Substitutions in an antibody Fv directed at a holin

The target was the holin of Staphylococcus chromogenes: MAKKDNSTLSAVSFVLSSATVAIDSYNESQFNNKNKQLNYLSLGIGVSDMLLDFYLTFGAKSGIAKAWSLLSLGRQLKASLERYKTIKAS

The starting Fv, numbered sequentially along each chain, was: VH: QVQLVESGPGRVKPSQTLSLTCTVSGDSNRGGTSLWNWIRQPAGKELEWIGRINKAEFALYNPSLKSRVTISVDRSKNEFSLTLNSVTAADTAVYFCGRENVVKNEIYWGQGTLVTVSS VL: AIQMTQSPSTLSASVGDRVTITCRASQDVDDDLAWYQQKPGKAPKLLIYDADNLASGVPTRFSGSGSGTEFTLTISSLQPDDFASYYCQQDYDYPTFGRGTKVEIK

Computed backbone of the complex, before any changes:
């Protein structure tokens, strides 16, 4: 695919994943994980990373691995929605 | 660079649980395009794929082993594990752990560890 | 499960020979076919991915071809380091391996 660089997108995924770790660590150390805006930010970046990882894996695999990636995405989206509801209620 | 090392007991008694840990060093397990695999090879036989897991901890297992196998990953420790229940002599094999990078079309395997199932 | 049939089981060859190993899948696996090299007591090493793509660091004397159900690994000029066992593996379904081909010194 001449218009896409999967190595670049993989590097973006690493950065997004690292950012969620940094945000969560900061929220833990400074606010005992209670900063609601940091929890939303981590969740938003996490969902973006999840969609990117799905795009990369689904495109690179075929057969049952595609079905497996779709099921994994579905479970992750459900977990993200539940986390969203937890943050909202806190 | 990236190195994988299997660890665990070399001998397991029949009907007990085989447990192995793979430690990854040299690079992070944090990449979203990594898949963590286990395979095994009985002496003089072909390789058998056991299963794999992604960073979201969603696993896919060989249907012939699915009822007995669990794979887990701990990205904070750069480790992933294999648990195989109710072992028999047929489970005697060299077990290899592997880390796959789907985007780079790379897979690196550990050197393997022999697990013998015997009384 | 997709069965992979390799031929030959054992192959005797001399340094410099052209070596061809074939692999047949019991059903269509598209191009999701890898070739591995394995020496005794060592982990398998990826040679070819997606039927015809050379893995990083693998010498150009190795090549792969085929799609669907019939696949071939070729070593254009066998070297001393190439005496090993070779396995095909499909990744279209639950991964399965061929029984291997042992390449021995004639």
């Amino acid at each position: 695919m001449a218009k896409k660089d999967n190595s670049t997108l993989s590097a973006v995924s690493f950065v997004l994943s690292s950012a969620t770790v940094a945000i969560d660590s900061y929220n833990e150390s400074q606010f005992n994980n209670k900063n609601k805006q940091l929890n939303y930010l981590s969740l938003g970046i996490g969902v973006s990373d999840m969609l990117l990882d799905f795009y990369l894996t689904f495109g690179a695999k075929s057969g049952i691995a595609k079905a497996w990636s779709l099921l994994s995405l579905g479970r992750q989206l459900k977990a993200s929605l539940e986390r969203y509801k937890t943050i909202k209620a806190s | 660079q990236v190195q994988l090392v299997e660890s665990g007991p070399g001998r397991v008694k029949p009907s007990q649980t085989l447990s192995l840990t793979c430690t990854v060093s040299g690079d992070s397990n944090r990449g979203g395009t990594s898949l963590w695999n286990w395979i095994r090879q009985p002496a003089g036989k072909e390789l058998e794929w056991i299963g794999r897991i992604n960073k979201a901890e969603f696993a896919l297992y060989n249907p012939s082993l699915k009822s007995r196998v669990t794979i887990s990953v701990d990205r904070s420790k750069n480790e992933f594990s294999l648990t195989l229940n109710s072992v028999t002599a047929a489970d005697t094999a060299v077990y290899f752990c592997g880390r796959e990078n789907v985007v780079k079309n790379e897979i690196y395997w550990g050197q393997g560890t022999l697990v013998t199932v015997s009384s | 499960a997709i069965q992979m049939t390799q031929s030959p089981s054992t192959l005797s060859a001399s340094v410099g020979d052209r070596v061809t190993i074939t692999c047949r899948a019991s059903q269509d696996v598209d191009d999701d076919l890898a070739w591995y090299q394995q020496k005794p007591g060592k982990a398998p090493k990826l040679l070819i991915y997606d039927a015809d793509n050379l893995a990083s660091g693998v010498p150009t004397r190795f090549s792969g071809s085929g799609s669907g159900t019939e696949f071939t690994l070729t070593i254009s000029s066998l070297q001393p380091d190439d005496f090993a066992s070779y396995y095909c593996q499909q990744d279209y379904d639950y991964p399965t391996f061929g029984r291997g081909t042992k390449v021995e010194i004639k």

All structures and binding effects described here were computed, not measured.

The first mutant was heavy-chain A56Y/A59F. A56 had rested against target Q76, while A59 grazed target W68. Predicted binding moved downward from the starting design, which remained the reference. Y56 reached target M50 and D53, but heavy-chain R52 left target W68, suggesting that the added bulk disturbed neighbouring contacts.

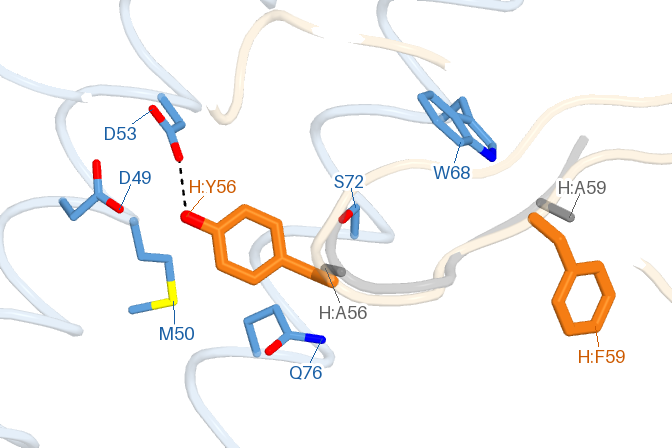
Heavy-chain A56Y/A59F near target M50, D53, W68 and Q76, with old side chains gray, new ones orange and target residues blue. Dashes in these pictures mark polar contacts in a single prediction; the text follows the consensus of the predictions, so the two can differ.

In heavy-chain G32R/N54T, the glycine had skimmed target S13, D53 and T57, and the asparagine had touched target W68 and hydrogen-bonded to S72. The computed verdict was strongly unfavorable. No reliable complex emerged, so crowding or a lost hydrogen bond were only guesses.

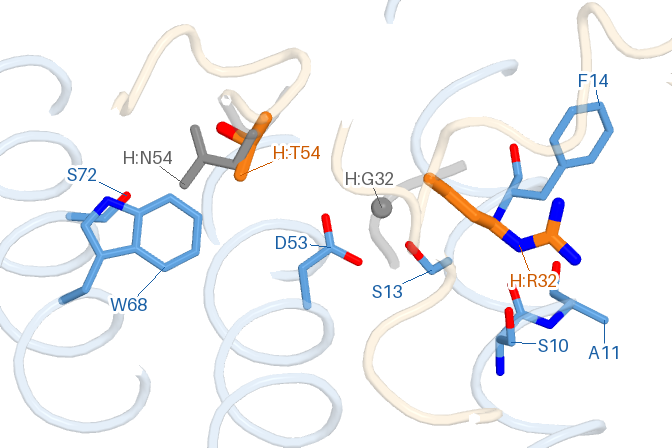
Heavy-chain G32R/N54T overlaid on the reference pose, near target S13, D53, W68 and S72.

Heavy-chain G31S/I107V changed two residues without lasting target contacts. Predicted engagement was comparable to the reference, which was retained. S31 only brushed target S10, and small packing gains and losses elsewhere may have cancelled.

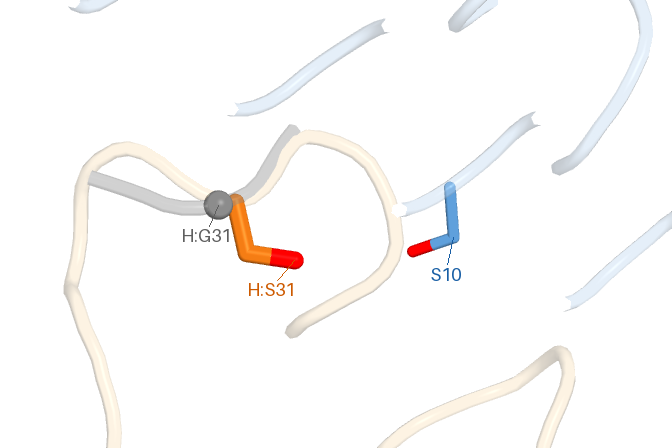
Heavy-chain G31S beside target S10.

Heavy-chain G32L/L60V enlarged the lightly contacting glycine and shortened a leucine lying against target W68. This mutant was predicted to bind far worse. It could not be placed confidently, leaving neither substitution individually accountable.

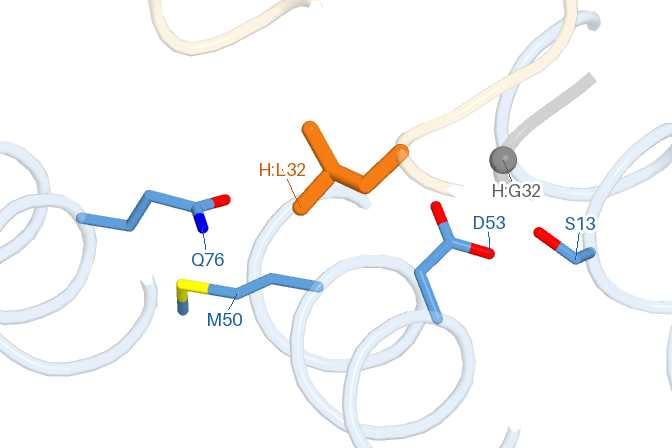
Heavy-chain G32L near target S13, M50, D53 and Q76.

Heavy-chain N54F removed the side chain bonded to target S72. It came with light-chain Y92L, whose tyrosine had touched target S62 and G63 and shared a backbone hydrogen bond with I64. Modelled binding was much worse than that of the reference, with no dependable structure to explain why.

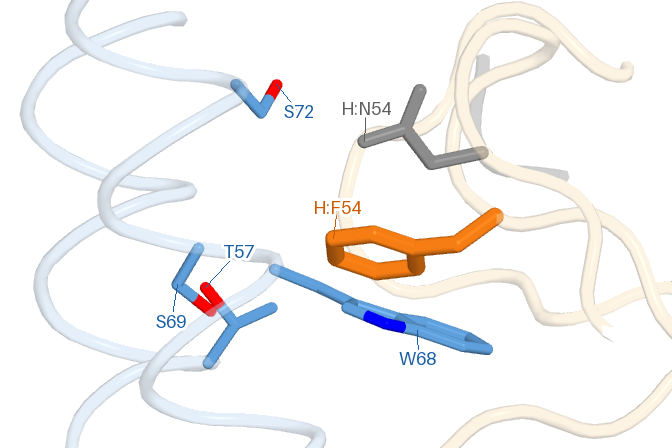
Heavy-chain N54F near target T57, W68, S69 and S72.

Heavy-chain T33N/K55N/L60N replaced, respectively, a hydrogen-bond partner of target S10, a lysine salt-bridged to D49 and D53, and the leucine against W68. Predicted binding fell steeply. No credible pose resulted; plausibly, asparagine supplied neither lysine's charge nor leucine's nonpolar surface.

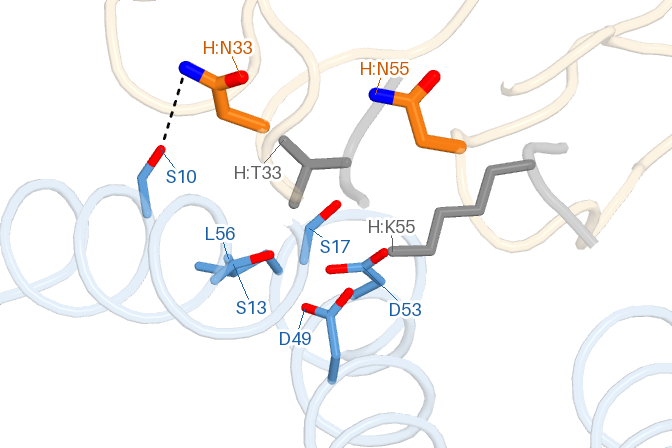
Heavy-chain T33N/K55N near target S10, D49, D53 and L56.

In heavy-chain R30I/A56S, the arginine had grazed target F14 and the alanine had touched Q76. The computed verdict was heavily unfavorable. S56 hydrogen-bonded to target Q76, I30 made no stable contact, and the antibody shifted. The local contacts did not explain so large a loss.

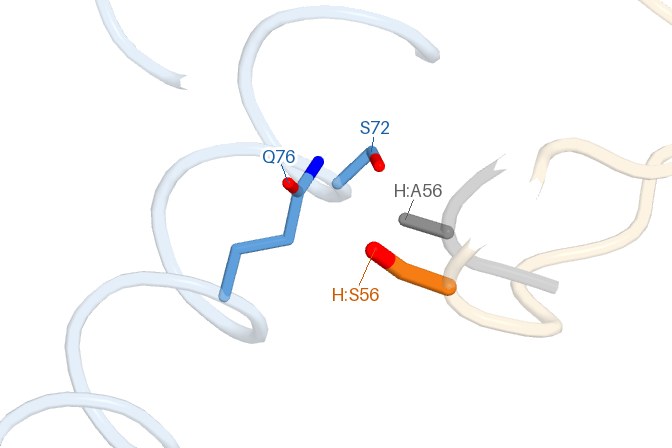
Heavy-chain A56S near target S72 and Q76.

Heavy-chain T33V/L35F altered CDR-H1, where T33 had bonded to target S10 and touched L56, and L35 had met target W68. Predicted engagement improved, and this mutant became the reference. V33 lay against target D53 and L56, while F35 spanned target T57 and W68. Heavy-chain R52 also no longer sat close to the like-charged target K61. Fuller packing probably outweighed the lost hydrogen bond.

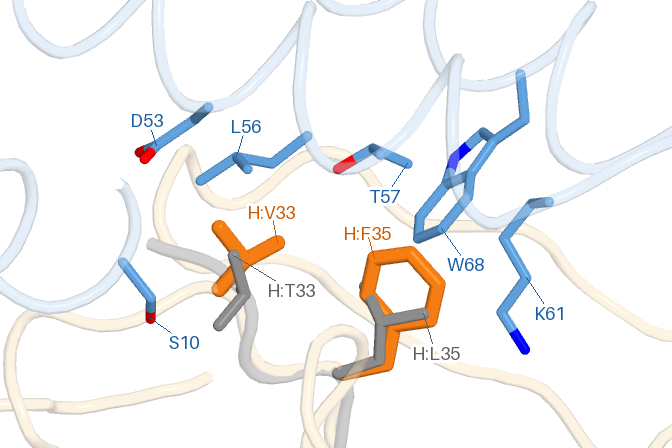
Heavy-chain T33V/L35F near target S10, D53, L56, T57 and W68.

Heavy-chain R30Y, at a contact with target F14, accompanied light-chain D32R/Y92F. D32 had hydrogen-bonded to target S62, and Y92 had engaged target G63 and I64. The mutant was expected to bind far worse. Light-chain R32 lost the S62 bond and brought positive charge near target K61, a possible repulsion, while F92 exchanged its backbone bond to target I64 for one to S62.

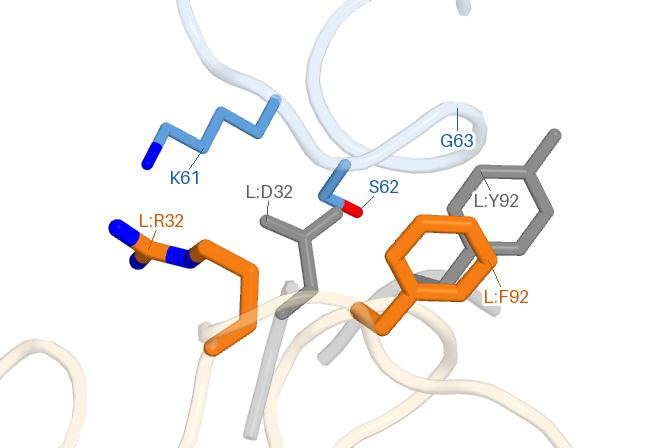
Light-chain D32R/Y92F near target K61, S62 and G63.

In heavy-chain S34F/K55R, the serine had no regular contact, whereas the lysine bonded to target S13, D49 and D53. Modelled binding surpassed that of the reference, and both substitutions were carried forward. R55 kept those bonds and added packing against target D53, perhaps through its broad, flat guanidinium group. F34 made no persistent contact, though an indirect contribution remained possible.

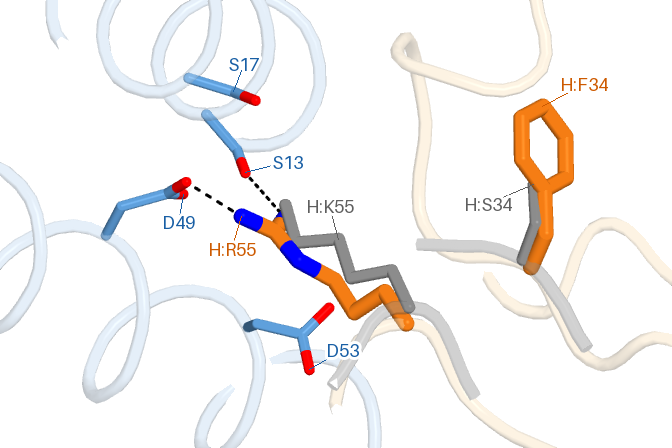
Heavy-chain S34F/K55R with target S13, S17, D49 and D53.

Heavy-chain I53D, at a residue grazing target W68, joined light-chain Y92N/Y94I, whose tyrosines both engaged target I64. Predicted binding went down. The I64 contacts survived, but N92 no longer touched target G63, and heavy-chain R55 lost its bond to target S13. Reduced aromatic surface or the new charge in CDR-H2 could have been responsible.

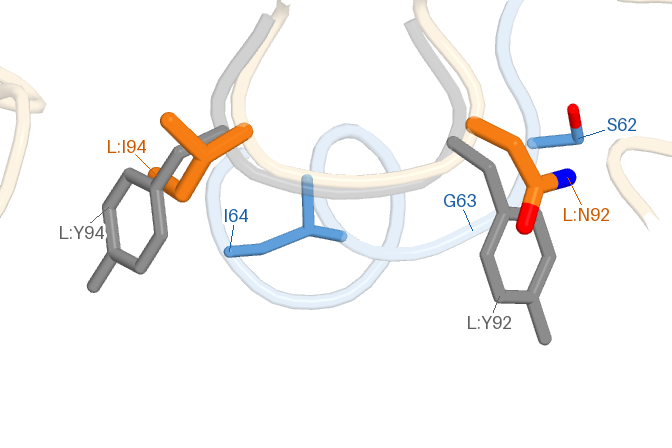
Light-chain Y92N/Y94I near target S62, G63 and I64.

Heavy-chain G32Y, at the glycine now skimming target S10, was paired with light-chain D91P, at an aspartate salt-bridged to target K61. The computed verdict was sharply unfavorable. The antibody sat differently, with Y32 against target G46 and the salt bridge gone. Both added bulk and lost charge may have disfavored the original placement.

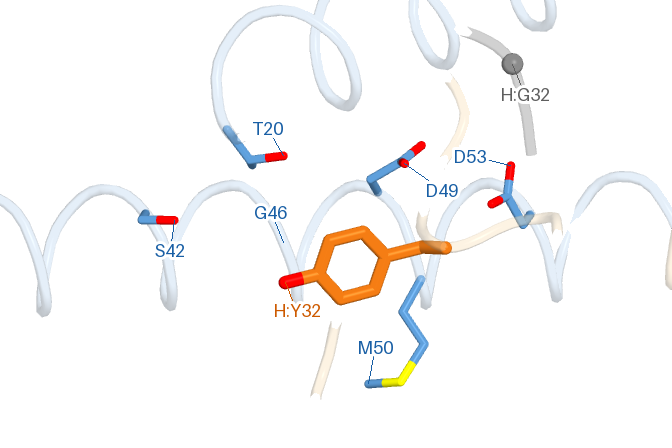
Heavy-chain G32Y near target G46, D49 and M50, with the reference overlaid on the new pose.

Heavy-chain G31Y and light-chain Y92I replaced a glycine brushing target F14 and the tyrosine beside target G63 and I64. Predicted engagement was greatly reduced. Without a trustworthy pose, the cause stayed unresolved.

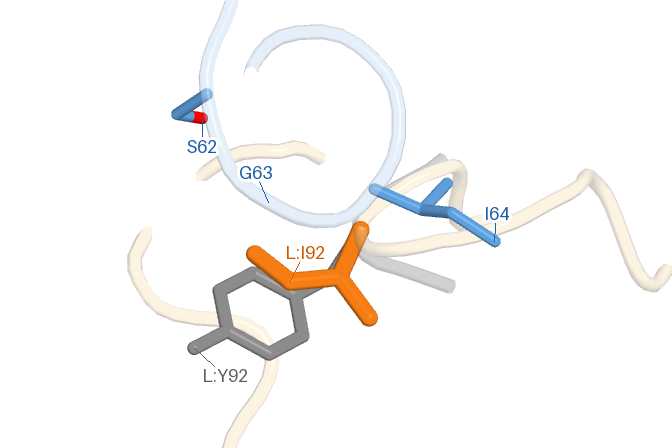
Light-chain Y92I overlaid on the reference pose, near target S62, G63 and I64.

Heavy-chain F35L/N54S/F58M changed three residues touching target W68; between them they also reached T57, K61, L71, S72 and R75. The mutant was predicted to bind much more weakly. The antibody shifted, S54 and M58 met target D53, and heavy-chain R52 also left W68. Together, the original side chains had probably anchored the antibody around that tryptophan.

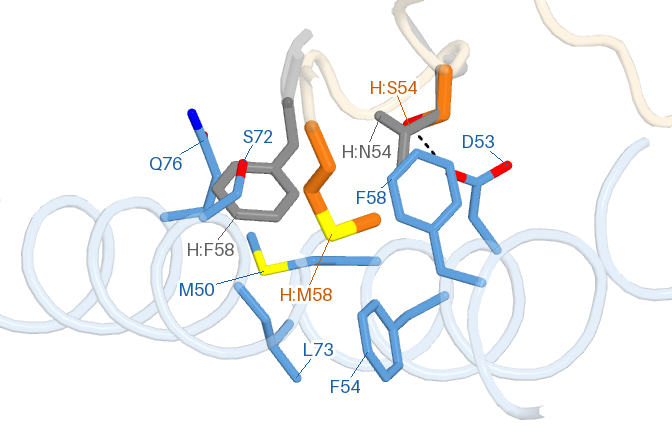
Heavy-chain N54S/F58M near target D53, F54, S72 and L73, with the reference overlaid on the new pose.

In heavy-chain R30G/G31V, both original residues had grazed target F14, the arginine also brushing S17 and V21. Modelled binding was better, making this the reference. V31 settled against target S10 and F14. Its compact nonpolar side chain likely suited the aromatic ring, while the flexible G30 may have helped position it.

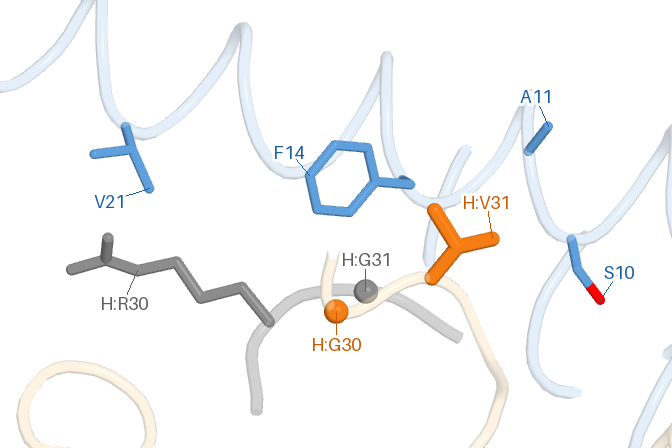
Heavy-chain R30G/G31V near target S10, A11, F14 and V21.

Heavy-chain L60S and light-chain D32E altered the leucine against target I64 and W68 and the aspartate bonded to target S62. Predicted binding dropped sharply. No convincing complex formed; lost nonpolar packing and an overlong acid were both possible causes.

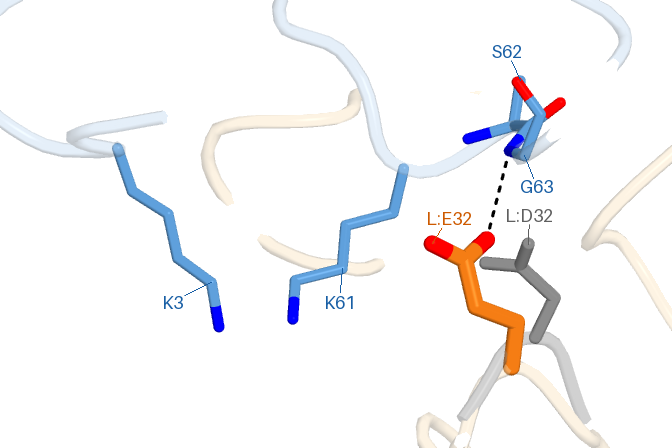
Light-chain D32E near target K3, K61, S62 and G63.

Heavy-chain G32E/L60I revisited the glycine near target S10 and that same leucine. The computed verdict was very unfavorable. Both positions kept their contacts, although heavy-chain V31 left target S10 and heavy-chain V102 left target K61. These modest changes hardly explained the loss, but the loop may have needed glycine's backbone freedom.

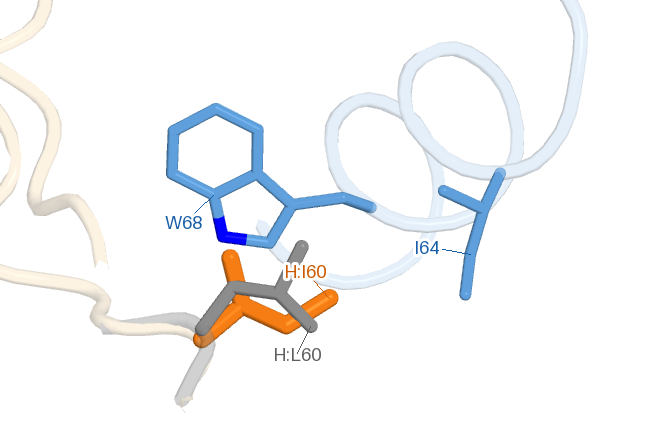
Heavy-chain L60I beside target I64 and W68.

In heavy-chain N29I/A56S/I107V, N29 had brushed target F14, A56 had touched target Q76, and I107 had no lasting contact. Predicted engagement improved, and all three were kept. S56 hydrogen-bonded to Q76. I29 made no stable contact, but heavy-chain V31 reached target S18 and the G32 backbone bonded to target S17, suggesting that CDR-H1 had resettled. A56S and I107V had each appeared earlier in mutants that brought no gain, so the credit belonged to the combination.

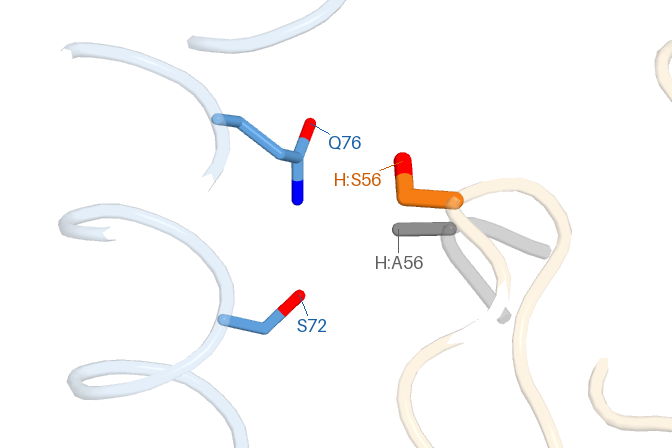
Heavy-chain A56S beside target S72 and Q76.

This last mutant was the best overall, with predicted binding far better than the starting design's: VH: QVQLVESGPGRVKPSQTLSLTCTVSGDSIGVGVFFWNWIRQPAGKELEWIGRINRSEFALYNPSLKSRVTISVDRSKNEFSLTLNSVTAADTAVYFCGRENVVKNEVYWGQGTLVTVSS VL: AIQMTQSPSTLSASVGDRVTITCRASQDVDDDLAWYQQKPGKAPKLLIYDADNLASGVPTRFSGSGSGTEFTLTISSLQPDDFASYYCQQDYDYPTFGRGTKVEIK

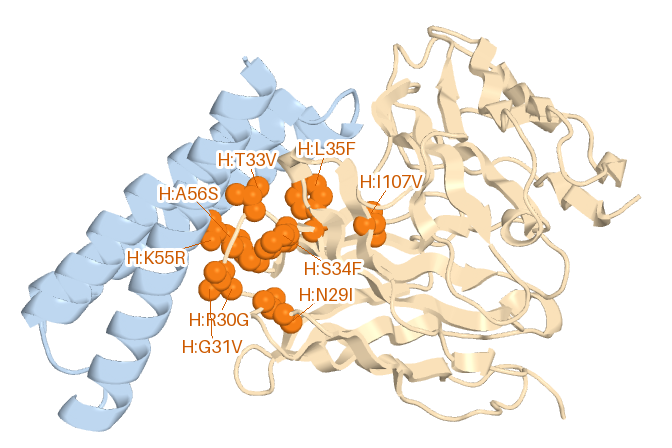
The final complex, with the target pale blue, the antibody pale orange and side chains differing from the start as orange spheres.

Overall, the predictions favored enclosing target W68 with aromatic heavy-chain F35 and F58, nonpolar L60, and N54, which also hydrogen-bonded to target S72. They favored complementary charges: arginine at heavy-chain 55 for target D49 and D53, and acids at heavy-chain 100 and light-chain 91 for target K61. Compact valines at heavy-chain 31 and 33 packed near target F14 and D53, and a small serine at heavy-chain 56 suited target Q76. Light-chain D32, Y92 and Y94 held the target stretch from S62 to I64.

The predictions argued against giving heavy-chain G32 a side chain, replacing heavy-chain N54 or L60 or light-chain Y92, and removing the paired charges. Even conservative replacements appeared among the poorest mutants. Because every mutant combined substitutions, however, these preferences were inferred from patterns and not established position by position.